User: A phenylalanine sits on a helix of this target, with greasy side chains and a few charges nearby. The target is a carrier domain-containing protein from Ruminiclostridium cellobioparum, possibly just one domain of it, and the design is a 77-residue minibinder.

Target: MNLVIYSILSRIFEERFGLDISLINFNIDILDGQFGIEPRDLVYLLFDIEREFNITVAEKDIVSGDFKTLNGIINVINRQLKKNGE

Starting binder: PSEEEVQKAAEELAKKVRVEAKKGNSKGVLELLVEFKKKYRDYEGVFDVLVDVATQFADLESPEDILIIPKKLKKEL

Modelled complex:
Amino acid sequence: MNLVIYSILSRIFEERFGLDISLINFNIDILDGQFGIEPRDLVYLLFDIEREFNITVAEKDIVSGDFKTLNGIINVINRQLKKNGE
Amino acid sequence: PSEEEVQKAAEELAKKVRVEAKKGNSKGVLELLVEFKKKYRDYEGVFDVLVDVATQFADLESPEDILIIPKKLKKEL
Repeated sequence: MNLVIYSILSRIFEERFGLDISLINFNIDILDGQFGIEPRDLVYLLFDIEREFNITVAEKDIVSGDFKTLNGIINVINRQLKKNGE
Repeated sequence: PSEEEVQKAAEELAKKVRVEAKKGNSKGVLELLVEFKKKYRDYEGVFDVLVDVATQFADLESPEDILIIPKKLKKEL
């Protein structure tokens, strides 16, 4: 796992949701009721990620269902950073 | 426009969006939200209102349904 990506996501989740991602399973749906994340919060998470990583999350990455879990989100971030910097 | 005026208009918008959402008309939902954004563009909180309305009717099991309309709304000017 890229430690920079992990560190930034950890800060976003703490600030937005009060969640410590070191304590959660990265393959569980982030809208699972245990997390207390509402649909509107997911919108602002998307925008934070685009801003913090200076990337654009394509609609195809959203439609594919990648934005459902932390692992999916990491994959999208890696894919977009590779396109920008590679 | 006052916050009270915008909130009342948002309640009426939500009723219209619910009708279109029940029909499965996501294009109609987007058109309603775009119209509201244009009408209330001078209200500082208009985007937050639109996100609230757009996410009320999203399939909570499907992040793509939650995210697509708000992402399109942010790009609209």

How do they meet?

Expert: All structures and binding effects here are computed, not measured. That phenylalanine is target F47, and it touches the binder's own F47 and K74. Binder helix 3 lies along target P39, R40, V43 and Y44, while helix 4 covers target L42, V43, L46 and I62. Each candidate is compared with the reference, the best design so far.

User: Does A58V + P70M weaken or strengthen the association?

Expert: It strengthens it in the prediction, and becomes the reference. On helix 3, binder A58 has no lasting contact, whereas valine reaches target P39. On helix 4, binder P70 touches only target V43, and methionine extends to F47 too. Fuller coverage of nonpolar surface probably helps, though neighbouring contacts also shift and neither substitution can take sole credit.

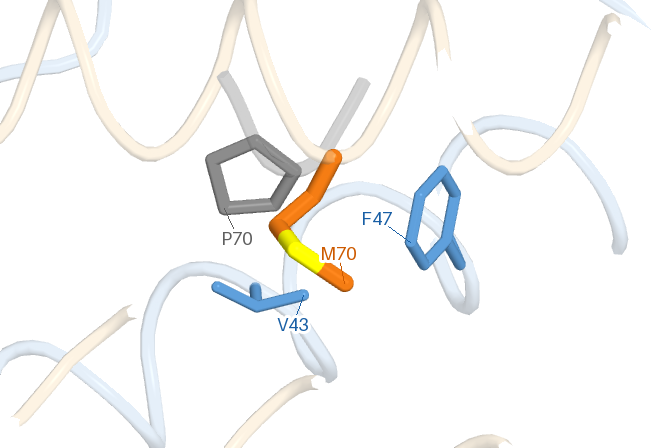
P70M is shown with target V43 and F47, with the old side chain gray, the new one orange and target residues blue. Throughout, dashed lines are the polar contacts of just the one model drawn; some don't hold up in repeat predictions, and the text doesn't count them.

User: Up, down or flat: how does K27E + M70L affect binding?

Expert: Sharply down, as predicted. Binder leucine 70 keeps target V43 but loses F47, and binder L67 loses target L46. The shorter, branched side chain may fit less well. However, K27E reverses a charge on helix 2, and could matter even though neither residue there holds a target contact.

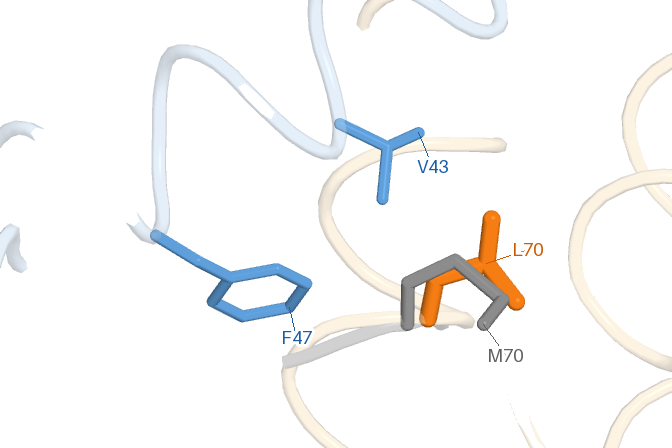
M70L is shown with target V43 and F47.

User: Would D48S + L67H + K74R be worth keeping?

Expert: No, predicted binding declines steeply, and the binder cannot be placed reliably. In the reference, binder D48 hydrogen-bonds to target Y44, K74 lies against target F47, and L67 nestles among target L42, V43, L46 and I62. A polar histidine in that greasy patch is a plausible culprit, but it is not tested alone.

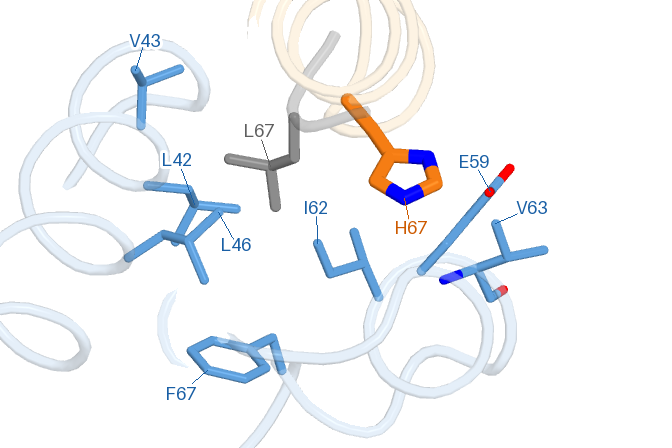
L67H is shown with target L42, V43, L46, E59, I62, V63 and F67.

User: I'm deciding whether to order K72L. Is it better or worse than the reference?

Expert: Worse; predicted binding drops. Binder position 72, on helix 4, only grazes target E59 as either lysine or leucine, so the contacts explain little. Losing a positive charge near that glutamate may be the cost.

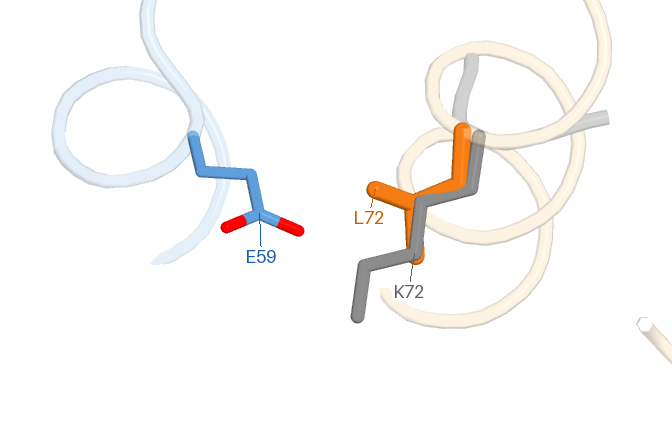
K72L is shown with target E59.

User: Does E64D + L67F + K74V strengthen or weaken the association?

Expert: It is predicted to weaken it greatly, leaving no trustworthy arrangement to inspect. The candidate shortens binder E64, which rests on target I62, enlarges L67 in the nonpolar patch, and removes the long lysine beside target F47. Any of these could contribute.

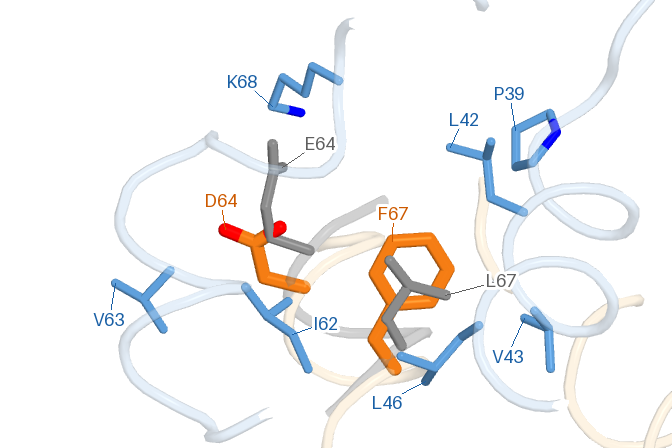
L67F and E64D are shown with target P39, L42, V43, L46, I62, V63 and K68.

User: Is D52A + P63D up, down or flat?

Expert: Far down in the prediction, with the binder's position uncertain. Alanine cannot make binder D52's salt bridge to target R40, and aspartate puts a charge where binder P63 touches target L31. Both look chemically costly, but their effects cannot be separated.

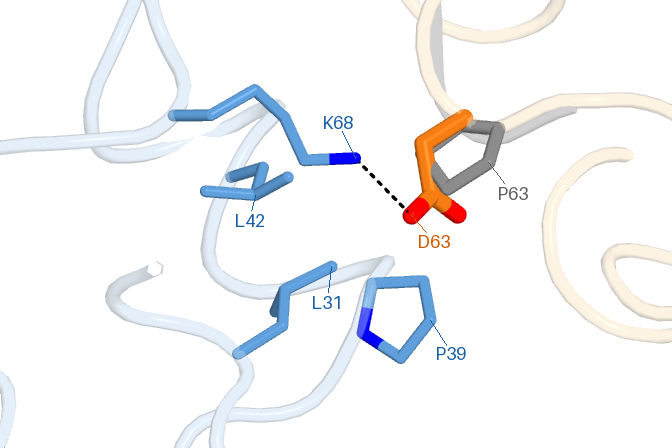
P63D is shown with target L31, P39, L42 and K68.

User: If F47A + E64D were adopted, would it help?

Expert: No, computed binding falls heavily, again without a dependable placement. Alanine removes the binder ring that meets target F47, and aspartate has less reach than binder E64 toward target I62. E64D has now appeared in two such candidates, but never alone, so the lost ring may matter as much or more.

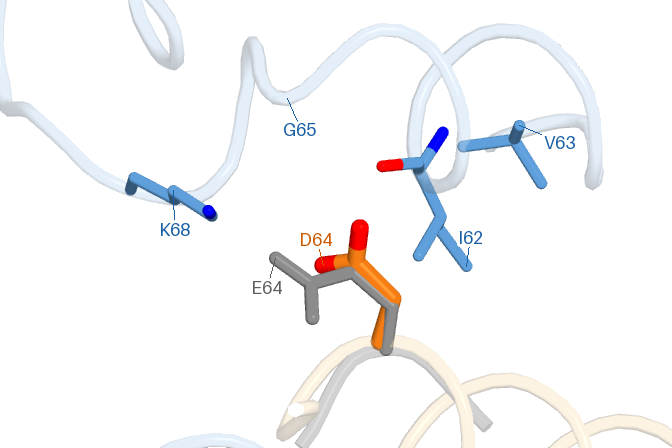
E64D is shown with target I62, V63, G65 and K68.

User: Should I expect I66F + K72H to bind better or worse?

Expert: Much worse, by prediction. In the reference, binder I66 on helix 4 just brushes target V43, while phenylalanine meets P39, R40 and V43. Binder H72 hydrogen-bonds to target E59, and binder F47 gains V43. Yet binder V51 loses V43 and L67 loses target L46. The new ring may push established contacts apart, and histidine largely gives up lysine's charge. New contacts need not mean a better fit.

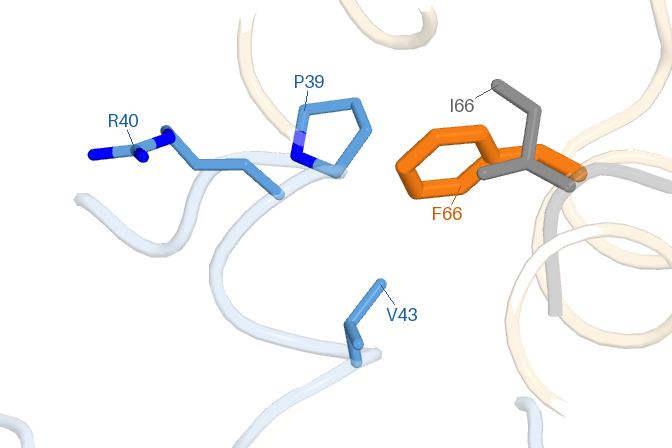
I66F is shown with target P39, R40 and V43.

User: Does E64M weaken or strengthen the association?

Expert: It does neither in the prediction, so the reference stays. Binder methionine 64 keeps the contact with target I62 and adds K68. This suggests that a long side chain serves here with or without a negative charge.

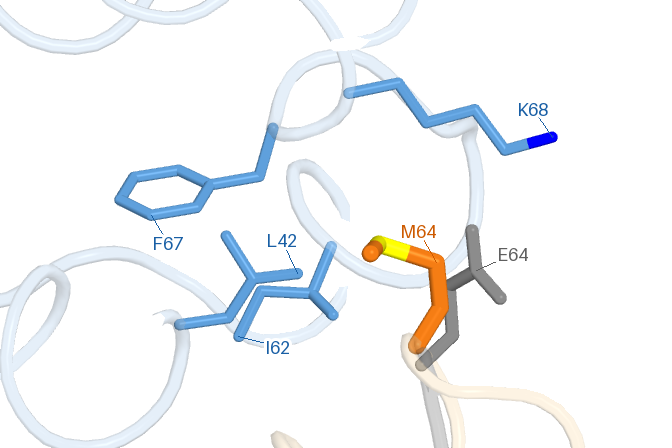
E64M is shown with target L42, I62, F67 and K68.

User: Up, down or flat for P63I?

Expert: Up, as predicted, and it becomes the reference. Binder P63 on helix 4 touches target L31, whereas isoleucine settles against P39 and L42. Binder T55 also regains contact with target P39. With only one substitution, the gain belongs to isoleucine, probably because it fills this nonpolar corner better.

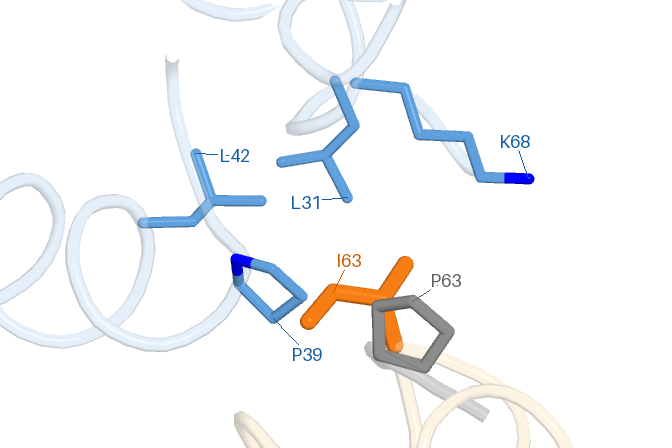
P63I is shown with target L31, P39, L42 and K68.

User: Is E35Q + T55S + L73V worth keeping?

Expert: Not especially; predicted binding barely changes, and the reference stays. Binder positions 35 and 73 make no persistent target contact before or after. On helix 3, serine 55 lacks threonine's methyl group and lets go of target P39 while keeping R40. That loss seems affordable.

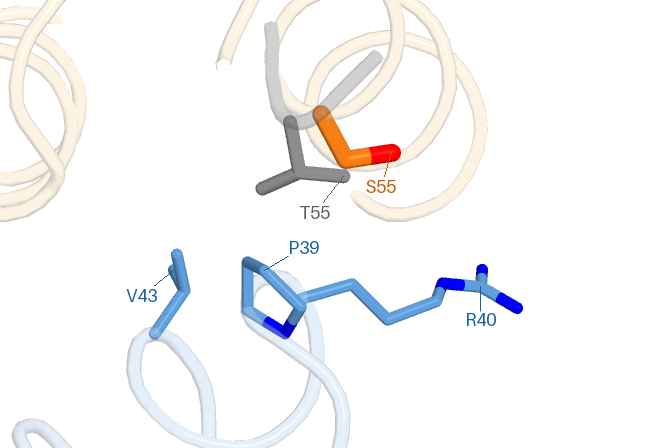
T55S is shown with target P39, R40 and V43.

User: Would L67F alone bind better or worse than the reference?

Expert: Worse; modelled binding drops. The binder's new ring keeps leucine's partners, target L42, V43, L46 and I62, and adds the target's own F67. But binder I63 loses target L42. The patch appears sized for leucine, with extra bulk displacing a neighbour.

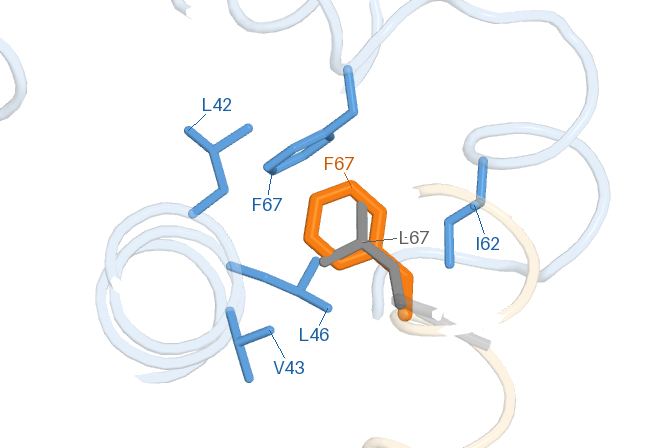
L67F is shown with target L42, V43, L46, I62 and F67.

User: Does D48P strengthen or weaken the association?

Expert: Neither, according to the prediction, and it is not carried forward. Binder D48's hydrogen bond to target Y44 gives way to a glancing touch from proline. That bond therefore seems dispensable, which also makes D48S a less likely cause of the earlier decline.

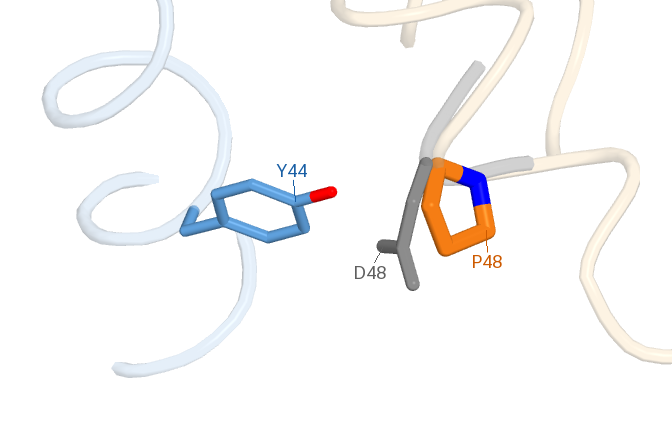
D48P is shown with target Y44.

User: Is S2T + T55S + E61I up, down or flat?

Expert: Up in the prediction, and all three enter the reference. Binder positions 2 and 61 lie in loops and hold no target contact either way, while serine 55 again keeps target R40 and loses P39. The contacts do not explain the gain. Removing the charge at 61 might act indirectly, but nothing isolates it.

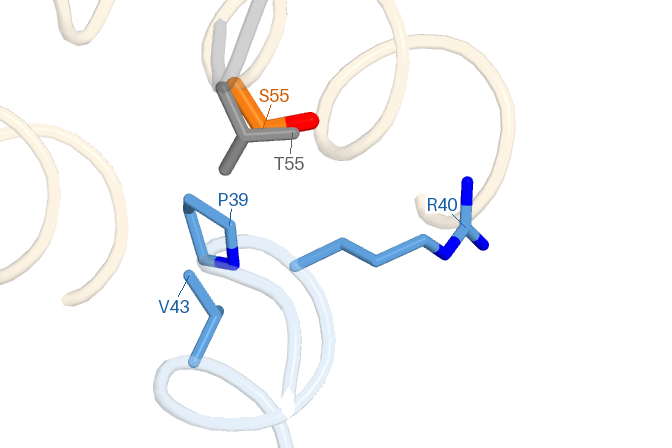
T55S is shown with target P39, R40 and V43.

User: Would S55T + M70I be worth adopting?

Expert: Not especially; predicted binding is about the same, so the reference holds. Binder threonine 55 recovers target P39. Binder M70 touches only target V43 in this reference, and isoleucine adds target F47, while binder K71 loses its contact with that ring. The changes may offset each other. Isoleucine's showing also cautions against blaming branching for the M70L candidate's decline.

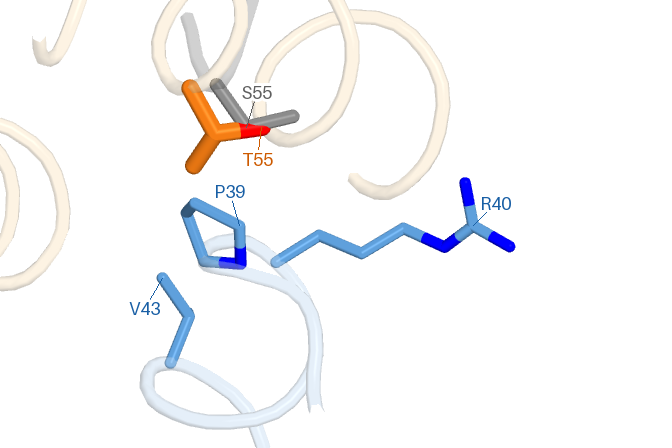
S55T is shown with target P39, R40 and V43.

User: If I order S55D + I63D + I68L, should I expect better or worse binding?

Expert: Far worse, as computed. Binder D55 keeps target R40 but brings its negative charge close to target E38. Binder D63 keeps target L31 and forms a salt bridge with K68, but gives up isoleucine's contacts with P39 and L42. Binder L68 adds target V63 to E59 and I62. Elsewhere, binder F47 takes up target V43 as V51 loses it, and binder K71 leaves target F47. Repulsion and lost nonpolar contact probably outweigh the new bridge, though the shares are unknown.

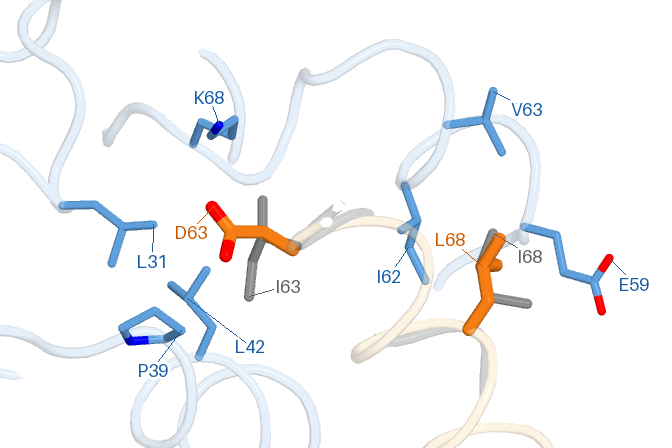
I63D and I68L are shown with target L31, P39, L42, E59, I62, V63 and K68.

User: Which design is best overall?

Expert: The one carrying S2T + T55S + A58V + E61I + P63I + P70M. Its predicted binding is far better than the starting binder's, and its interface is modelled with confidence.

Final binder: PTEEEVQKAAEELAKKVRVEAKKGNSKGVLELLVEFKKKYRDYEGVFDVLVDVASQFVDLISIEDILIIMKKLKKEL

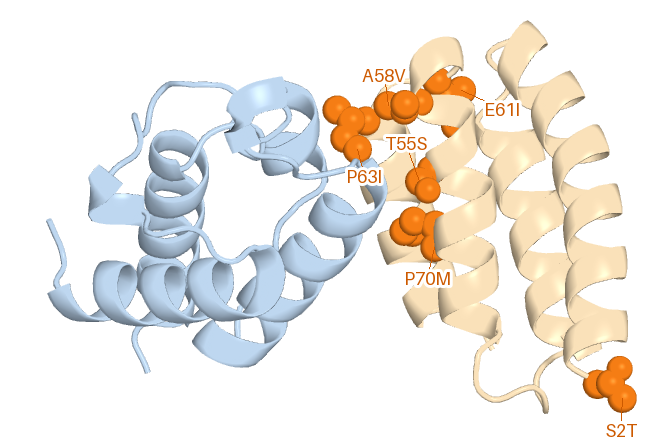
The whole final complex is shown with the target pale blue, the binder pale orange and the side chains that differ from the start as orange spheres.

User: What does this target want from a binder?

Expert: The predictions favor well-fitted aliphatic side chains over its nonpolar face. The clearest cases are binder L67, against target L42, V43, L46 and I62, and binder I63, against target L31, P39 and L42. Binder V58 on target P39 and M70 on target V43 are favored as a pair, and isoleucine looks tolerable at 70. Binder V51 and I68 extend this coverage, while binder F47 and K74 meet target F47.

Around that core, the best model pairs opposite charges: binder D52 with target R40, E64 with target K68, K71 with target E50 and K72 with target E59. Binder K71 also hydrogen-bonds to the backbone of target V57. Of these, only lysine 72 has support from a single substitution. Binder 64 accepts methionine, 48 can do without its hydrogen bond, and 55 appears to take serine or threonine.

The predictions disfavor phenylalanine at binder 67 and leucine at 72. With less certainty, since these appear only in combinations, they argue against aspartate at 55, 63 or 64, phenylalanine at 66, histidine at 67, leucine at 70, and trimming binder F47 or D52 to alanine.